# An antibody Fv against a Bordetella nucleotidyltransferase domain

A phenylalanine projects from a helix of our target, a nucleotidyltransferase domain-containing protein from Bordetella bronchiseptica. What should an antibody place around it and its charged neighbours? Every structure and binding outcome here is a computer prediction, not a measurement.

Target: MRHLDRVIEWLLVALDLADVTGVWLYGSYVRGAPDARDVDVMVRFKDGRADHAVKLRRRIEAEFEREFALPLHAIFLSEKEFREEATRVFVVLREAQRIK

Starting Fv: VH: QVQLVQSGAEVKKPGASVKVSCKASGYIIEQFFTSWVRQAPGQGIEWMGWIYADLELKNYAQKVQGRVTMTTDRSTSTAYMDLRSLRSDDTAVYYCARMYFLTFDNLTEDEAKDVWGQGTTVTVSS VL: DVVMTQSPLSLPVTLGQPASISCRSSQSLRSDGGNNYLNWFQQRPGQSPRRLIYKASDRLSGVPDRFSGSGSGTDFTLKISRVEAEDVGFYYCMQVENFPFTFGGGTKVEIK

Backbone model:
């Protein structure tokens, strides 16, 4: 099993929550760059859940680094923020792999 | 077979609004980017914006920001471009298009193809 | 806004001969992922635009192989290896790296 497949499986389990409405992997790691130093993920979550999202982000970043010995850099956007930052979201999406 | 069919020509006075429809056949319009461009008589092509309704994403060109609204209706598989406060320099042929923007390919060969509407002439004159 | 400058504005060509259209952007179109987000469009008289090339050099399905795109960063070229009568019309480059998306002013290709 490829390292990327293990990362995807782990993230799907960690982010299997009703509040999480989308997950995308992006950056040099998903492009297969041999010198990738971290894993980048964008997470969309339900409006009104910012306190839960902060706790979830901190937890998964710590747990991921323990599991894979690589930093996870997670950007959490509420559904409202996703709409309001459409330019940034577009740049991520066009070079991302959606996993959820 | 995928297709985009636009509403008919419109003649408007300055200050009015126009709403151009763009009906998709053969695919679910909200699952793709729908772009709007326009072309004034004898001029080049100008991008107006796009909508990706499944992700609630929109982006409009600055020149039309505040005057344009792009929407979709899933039940009729139709995209709409509503342009308000019309001016004579809004006279153009307006096109809708489905265009592929993704680098990572989860699309079928059919889904990766561009689809263009036939164009809608909007004339704004006093 | 990214300014797209095409040259020439008018390109009369002899049938069967090559044609070359230049497009220059005011800033780099190369993404962090290494892709150059430059499209080429053809518009035949009386028709909707048609995209020929995306990501600077990738031909869309159904586009004849006599069309090729090249370049990176700020300088891009569309080539037609042997012009045919059906190639008459306007050609536009379009950048999709930065919002708002912008087109070049167009190049008219005609048979002399």
């Amino acid at each position: 099993m490829r390292h990327l497949d293990r990362v995807i499986e782990w993230l799907l389990v960690a982010l299997d929550l009703a509040d999480v409405t989308g997950v995308w992997l992006y950056g040099s790691y998903v492009r297969g760059a041999p010198d990738a130093r971290d894993v980048d993920v964008m997470v969309r979550f339900k409006d009104g859940r910012a306190d839960h999202a902060v706790k979830l982000r901190r937890r998964i970043e710590a747990e991921f680094e323990r599991e894979f010995a690589l930093p996870l850099h997670a950007i959490f956007l509420s559904e409202k923020e996703f709409r309001e930052e459409a330019t940034r979201v577009f740049v991520v999406l066009r070079e991302a792999q959606r996993i959820k | 077979q995928v297709q985009l069919v636009q509403s008919g020509a419109e003649v408007k006075k300055p200050g009015a609004s126009v709403k151009v429809s763009c009906k998709a056949s053969g695919y679910i319009i909200e699952q793709f980017f729908t772009s709007w461009v326009r072309q004034a008589p004898g001029q080049g092509i100008e991008w107006m914006g796009w909508i990706y309704a499944d992700l609630e994403l929109k982006n409009y060109a600055q020149k039309v920001q505040g005057r344009v609204t792009m929407t979709t209706d899933r039940s009729t598989s139709t995209a709409y471009m509503d342009l308000r406060s019309l001016r004579s320099d809004d006279t153009a042929v307006y096109y809708c298009a489905r265009m592929y923007f993704l680098t990572f390919d989860n699309l079928t060969e059919d889904e990766a193809k561009d689809v263009w509407g036939q164009g809608t002439t909007v004339t704004v004159s006093s | 806004d990214v300014v797209m400058t095409q040259s020439p504005l008018s390109l009369p060509v002899t049938l069967g001969q090559p044609a070359s259209i230049s497009c220059r952007s005011s800033q780099s179109l190369r993404s962090d992922g290494g892709n150059n987000y430059l499209n080429w469009f053809q518009q035949r008289p009386g028709q909707s635009p048609r995209r020929l090339i995306y990501k600077a050099s990738d031909r869309l399905s159904g586009v004849p192989d006599r069309f090729s795109g090249s370049g990176s960063g700020t300088d891009f070229t569309l080539k037609i290896s042997r012009v045919e009568a059906e190639d008459v019309g306007f050609y536009y480059c379009m950048q999709v790296e930065n919002f708002p998306f912008t087109f070049g002013g167009g190049t008219k290709v005609e048979i002399k």

Numbering runs sequentially along each chain, following no antibody scheme. That phenylalanine is target Phe90, with Arg94 and Glu95 further along the helix. Each design mutates the incumbent, the best so far, and is compared with it.

## Design 1

How do heavy-chain E56Q/K58M and light-chain D32W affect the bound state?

Prediction: They destabilise it. The complex cannot be placed reliably. In CDR-H2, Glu56 forms a salt bridge with target Arg83 that neutral glutamine cannot reproduce, which may matter. Lys58 and Asp32 only graze the target.

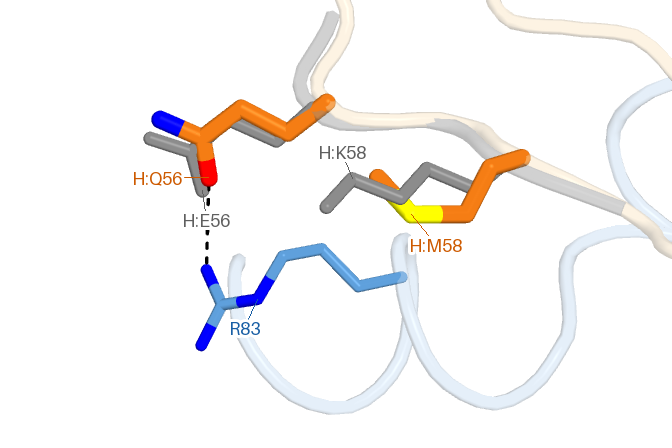
Heavy-chain E56Q/K58M near target Arg83, with old side chains gray, new ones orange and target residues blue. Each close-up shows one of several predicted models, with close polar atoms joined by dashes; only those that persist from model to model count as bonds in the text.

## Design 2

Do heavy-chain A53G/T103V and light-chain F99L make a better binder?

Prediction: No, a worse one. In CDR-H3, Val103 keeps the main-chain hydrogen bond to target Arg94 but loses threonine's additional bond to that backbone, a plausible cost of removing the hydroxyl. Leu99 still packs against target Thr87 and Phe90, and position 53 makes no lasting contact.

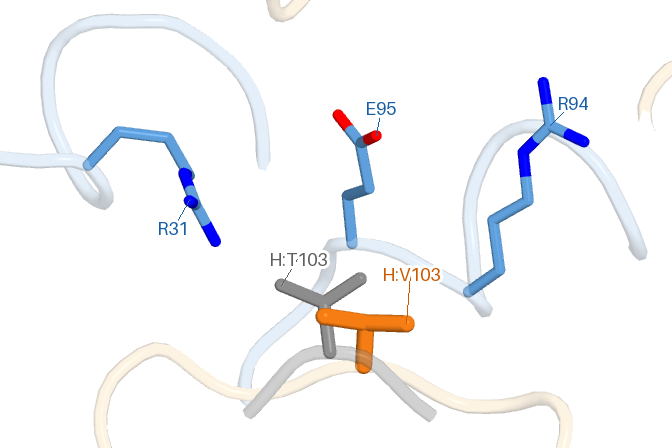
Heavy-chain T103V with target Arg94 and Glu95.

## Design 3

Are heavy-chain K58Y/F104L and light-chain F99I a help or a hindrance to binding?

Prediction: A major hindrance. No dependable pose emerges. The mutations remove rings that rest on the target: Phe104 on Val30, Arg31, Glu95 and Ala96, and Phe99 on Thr87 and Phe90. We cannot tell which change matters.

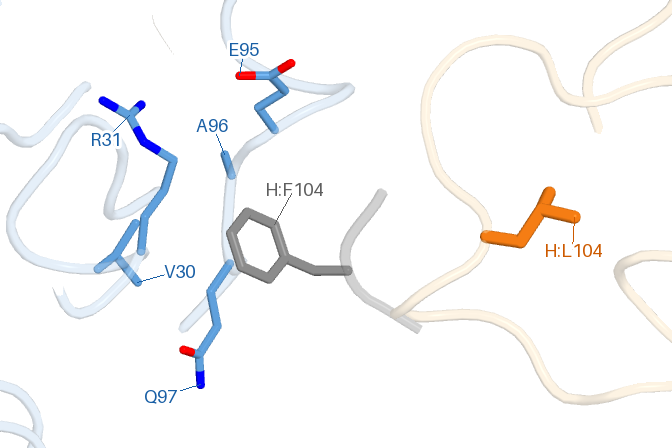
Heavy-chain F104L on the incumbent's pose, near target Val30, Arg31, Glu95 and Ala96.

## Design 4

What do heavy-chain F101L and light-chain V96T/F99M do to the bound state?

Prediction: They stabilise it, and this becomes the incumbent. Leu101 still meets target Phe90. In CDR-L3, Met99 covers Thr87 and Phe90, while Thr96 preserves the backbone hydrogen bond to Arg94. Flexible aliphatic side chains may fit around Phe90 better than rings, though the contacts reveal no clear cause. Heavy-chain Leu55 loses its packing on target Trp24, and Phe104 no longer touches the target steadily.

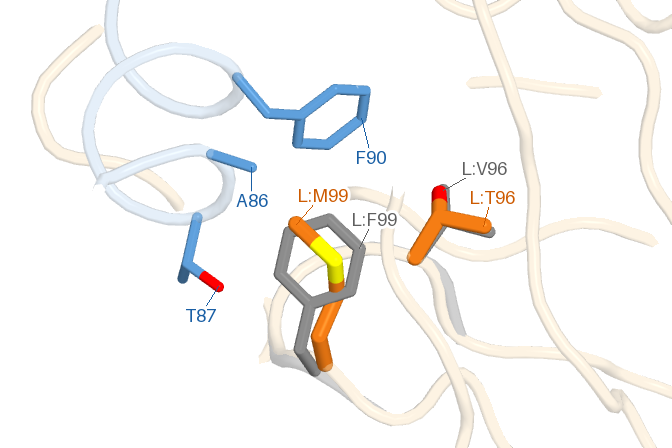
Light-chain V96T/F99M near target Ala86, Thr87 and Phe90.

## Design 5

Is the binder improved by heavy-chain F104Y and light-chain R30L/T96V?

Prediction: No, it is worse. Tyr104 gains packing on target Ala96, Val96 retains the backbone bond to Arg94, and position 30 has no steady contact either way. These contacts leave the decline unexplained.

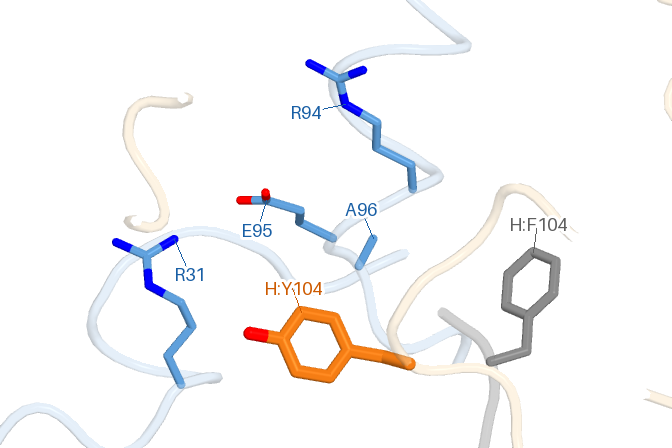
Heavy-chain F104Y near target Glu95 and Ala96, with the old binder laid onto the new pose.

## Design 6

What is your verdict on heavy-chain F33Y with light-chain G33S/F101Y?

Prediction: A serious hindrance to binding. The docking becomes uncertain. Both phenylalanines press on target Phe90, where added hydroxyls might be buried without partners. Gly33, in CDR-L1, bonds to target Glu95 through its backbone, whose shape serine could alter.

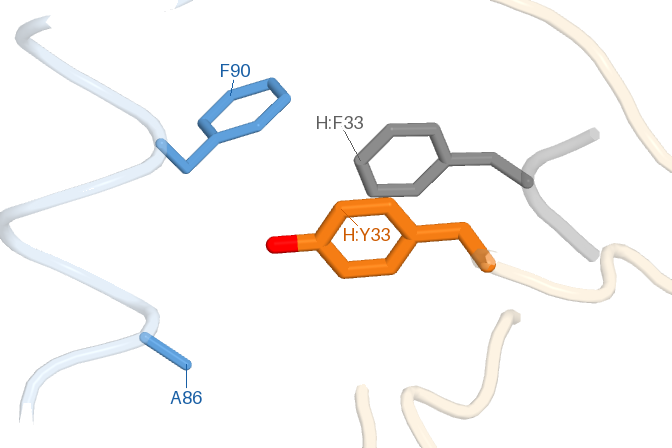
Heavy-chain F33Y beside target Ala86 and Phe90.

## Design 7

How does the bound state respond to heavy-chain L55R and light-chain N35V/Y37M?

Prediction: It is greatly destabilised. No convincing arrangement remains. Asn35 and Tyr37, in CDR-L1, hydrogen-bond to target Glu95, and neither replacement side chain can donate such a bond. Arg55 also brings positive charge near target Arg44 and Arg98.

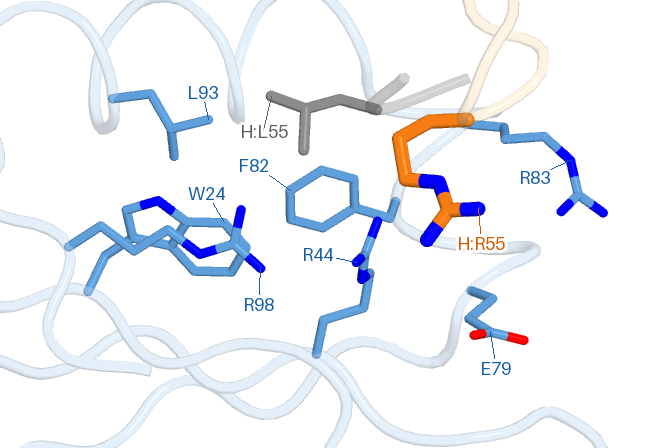
Heavy-chain L55R on the incumbent's pose, near target Trp24, Arg44 and Arg98.

## Design 8

Would heavy-chain E56W and light-chain S31W/M99T give a better binder?

Prediction: No, a far worse one. Its position on the target is unresolved. Bulky tryptophans replace Glu56, the salt-bridge partner of target Arg83, and Ser31, which hydrogen-bonds to Glu95. Threonine also has less reach than methionine toward Phe90. Any of these could contribute.

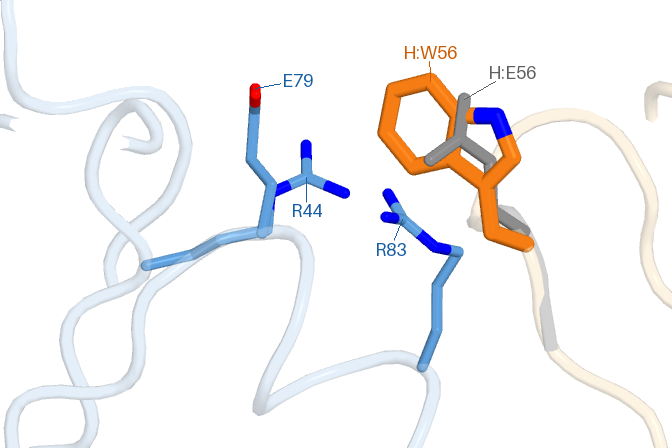
Heavy-chain E56W on the incumbent's pose, near target Glu79 and Arg83.

## Design 9

Do heavy-chain F104S and light-chain Y37F/E97K help or hinder binding?

Prediction: They hinder it greatly. No trustworthy complex results. Phe37 lacks the hydroxyl that bonds to target Glu95, and Lys97 reverses the charge of Arg94's salt-bridge partner, probably inviting repulsion. Phe104 has no steady contact to lose.

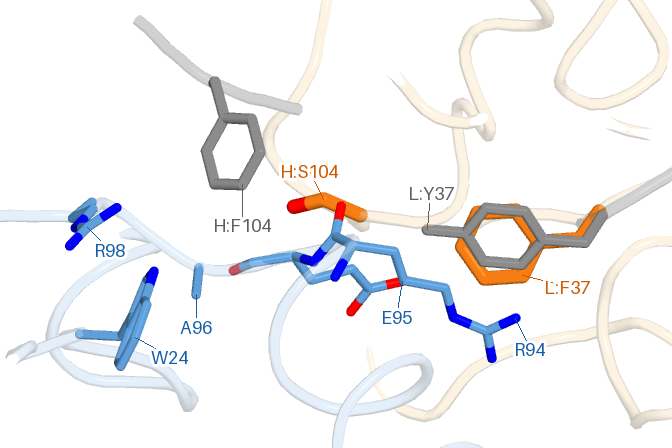
Heavy-chain F104S and light-chain Y37F on the incumbent's pose, near target Arg94, Glu95 and Ala96.

## Design 10

How would you describe the effect of heavy-chain F33D and light-chain D32A/Y37N on the bound state?

Prediction: It is destabilised. Asp33, in CDR-H1, gives up the packing on target Phe90. Asn37 is polar but apparently too short, brushing Arg94 and losing Glu95. Ala32 makes only glancing contact, and heavy-chain Asn59 loses its hydrogen bond to target Thr87.

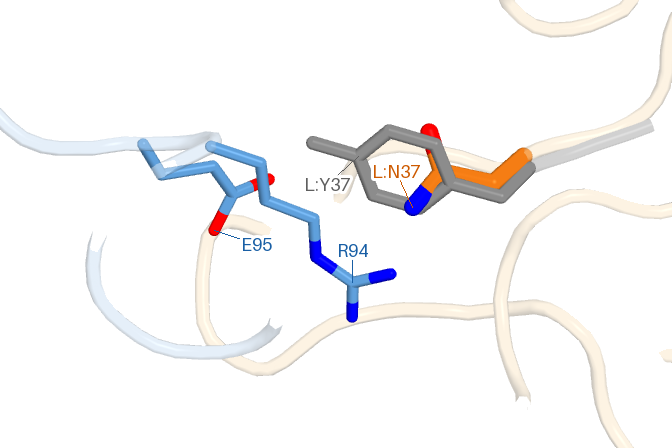
Light-chain Y37N with target Arg94 and Glu95.

## Design 11

Does heavy-chain M99L/Y100N/F104R make a better binder?

Prediction: Yes, a much better one, which becomes the incumbent. Yet these CDR-H3 positions have no steady target contact beforehand, and afterwards only Arg104 skims Arg94, Glu95 and Ala96. Neighbouring Leu102 even loses its packing on target Leu93. A more favourable loop shape or attraction toward Glu95 might contribute, but the contacts do not account for the gain.

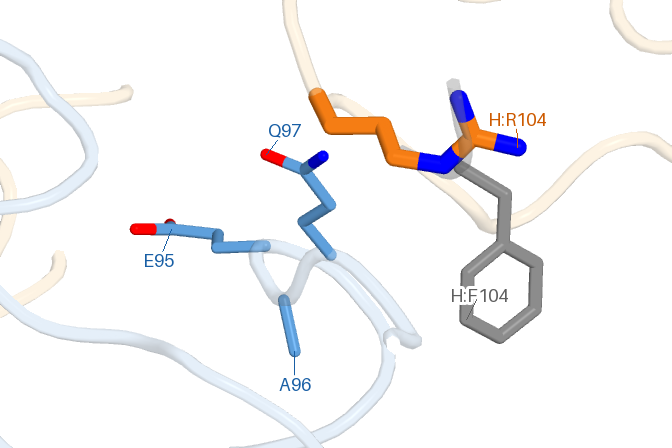
Heavy-chain F104R near target Glu95 and Ala96, with the old binder laid onto the new pose.

## Design 12

Where do you stand on heavy-chain N59Y/L102T with light-chain T96S?

Prediction: They hinder binding. In CDR-H2, Tyr59 exchanges asparagine's hydrogen bond to target Thr87 for a faint touch, the most visible loss. Thr102 still packs against Arg94, and Ser96 keeps its backbone bond there.

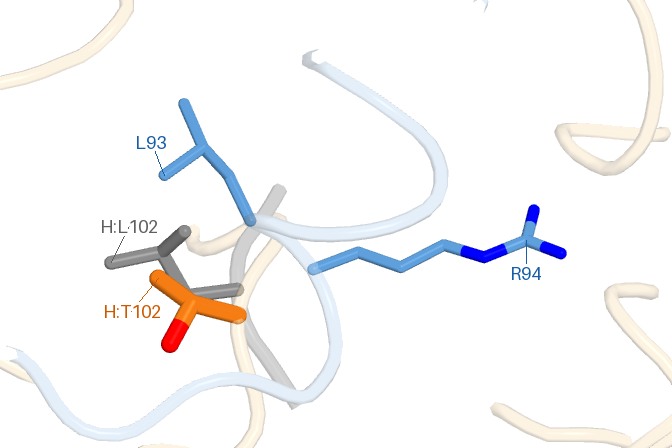
Heavy-chain L102T beside target Leu93 and Arg94.

## Design 13

What happens to the bound state with heavy-chain L101P/T103V and light-chain S31G?

Prediction: It is strongly destabilised. The Fv finds no settled placement. Proline replaces a leucine lying against target Phe90 and may distort CDR-H3. The other mutations remove hydroxyls from residues that bond to Arg94's backbone and to Glu95.

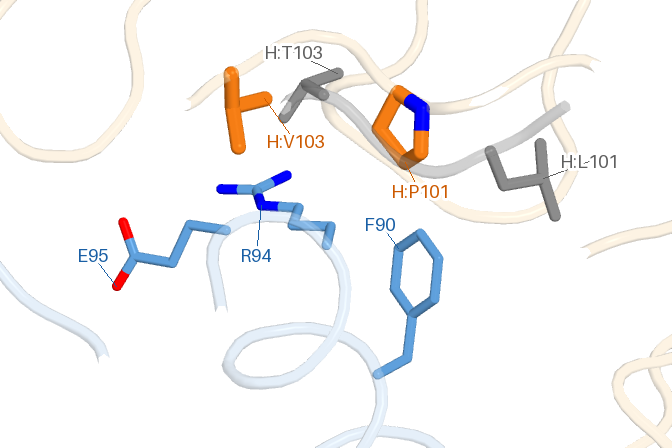
Heavy-chain L101P/T103V with target Phe90, Arg94 and Glu95.

## Design 14

Do heavy-chain L55D/T103S and light-chain Y37L improve the binder?

Prediction: No, it is much worse. Asp55 trades packing on target Leu93 for Phe82 and gains salt bridges with Arg44 and Arg98, while Ser103 preserves the bonding to Arg94. However, Leu37 and light-chain Asn35 both lose their hydrogen bonds to Glu95. Those losses may outweigh the new salt bridges, which must compete with water.

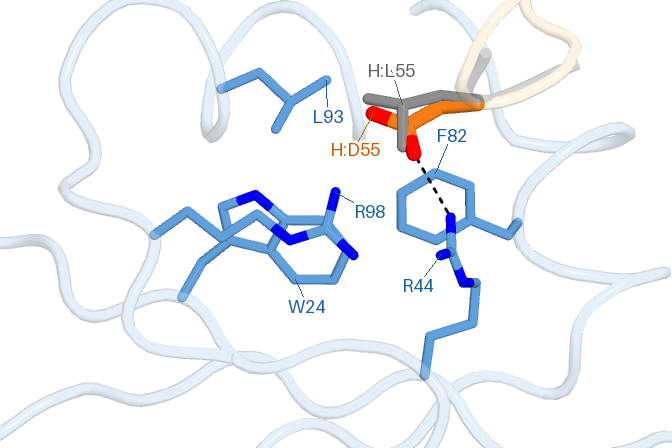
Heavy-chain L55D among target Arg44, Phe82, Leu93 and Arg98.

## Design 15

For binding, are heavy-chain L55V/L57F and light-chain M99V a help or a hindrance?

Prediction: A large hindrance. Phe57 extends leucine's packing on target Phe82, Ala86 and Val89 to Phe90 and Leu93. But the shorter Val55 and Val99 scarcely reach the target, and hydrogen bonds vanish from heavy-chain Asn59 to Thr87 and light-chain Ser31 to Glu95. The larger ring may shift the fit.

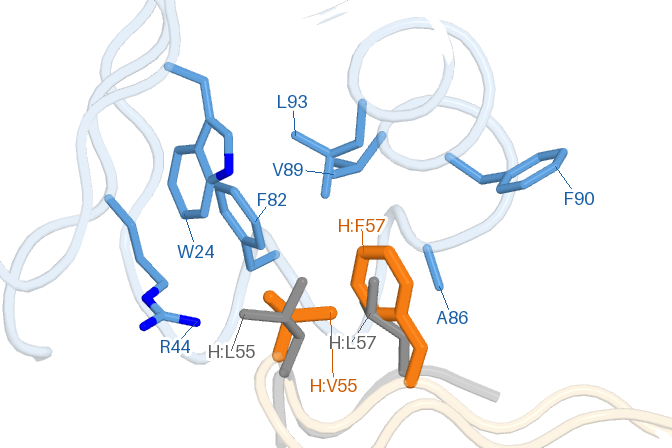
Heavy-chain L55V/L57F near target Phe82, Val89, Phe90 and Leu93.

## Design 16

How does the bound state fare with heavy-chain K113R and light-chain Y37L/E97N?

Prediction: It is severely destabilised. The binding geometry is left in doubt. Position 113 has no steady target contact, so suspicion falls on removing Tyr37's hydrogen bond to target Glu95 and Glu97's salt bridge with Arg94.

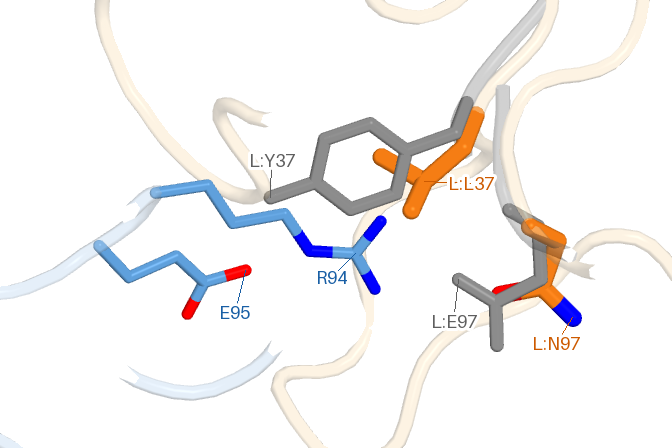
Light-chain Y37L/E97N on the incumbent's pose, with target Arg94 and Glu95.

## Design 17

Is the binder better with heavy-chain L55K and light-chain Y37V/F101L?

Prediction: No, far worse. No pose is credible. Lysine puts a charge where leucine packs against target Leu93, and valine lacks tyrosine's reach and hydroxyl for Glu95. Light-chain Leu101 removes a ring beside Phe90, a swap the heavy chain accommodates in design 4, but in different surroundings.

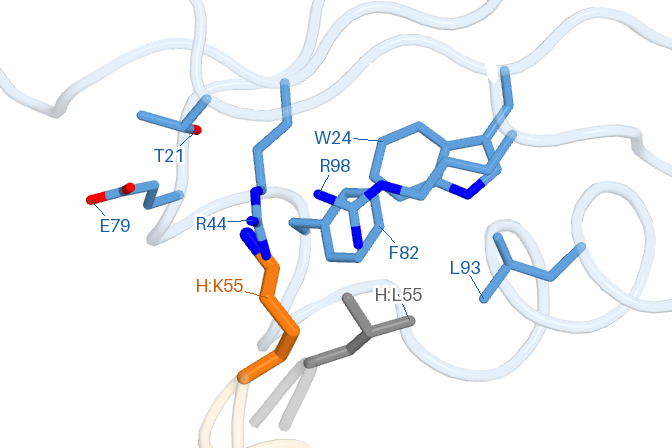
Heavy-chain L55K on the incumbent's pose, near target Arg44, Leu93 and Arg98.

## What does this target want?

Design 11 is the overall best, predicted to bind far better than the start, with a confidently modelled interface. It carries heavy-chain M99L/Y100N/F101L/F104R and light-chain V96T/F99M.

Final Fv: VH: QVQLVQSGAEVKKPGASVKVSCKASGYIIEQFFTSWVRQAPGQGIEWMGWIYADLELKNYAQKVQGRVTMTTDRSTSTAYMDLRSLRSDDTAVYYCARLNLLTRDNLTEDEAKDVWGQGTTVTVSS VL: DVVMTQSPLSLPVTLGQPASISCRSSQSLRSDGGNNYLNWFQQRPGQSPRRLIYKASDRLSGVPDRFSGSGSGTDFTLKISRVEAEDVGFYYCMQTENMPFTFGGGTKVEIK

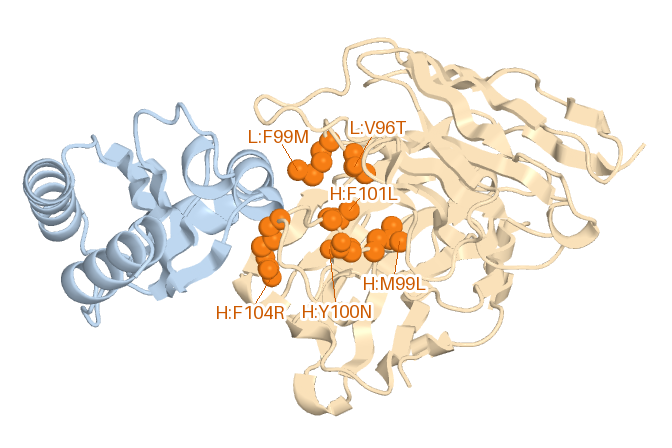
The final complex, with the target pale blue, the binder pale orange and mutated side chains as orange spheres.

No mutation is tested alone, so these preferences are inferences. The predictions favour a nonpolar enclosure for target Phe90: heavy-chain Phe33, Trp50 and Leu101, with light-chain Met99 and Phe101. Heavy-chain Leu55 and Leu57 cover the adjoining hydrophobic surface.

Around this core, they favour matched polar partners. Target Arg94 takes an acid at light-chain 97 and hydrogen bonds from heavy-chain Thr103 and the backbone of light-chain 96. Glu95 takes donors at light-chain Ser31, Asn35 and Tyr37; every design replacing that tyrosine ranks lower. Arg83 pairs with heavy-chain Glu56, and Thr87 with Asn59. CDR-H3 does best with Leu99, Asn100 and Arg104, despite little direct contact.

The predictions argue against polar groups beside Phe90, beta-branched residues at light-chain 99, charges at heavy-chain 55, and new contacts gained at the expense of the hydrogen bonds to Glu95.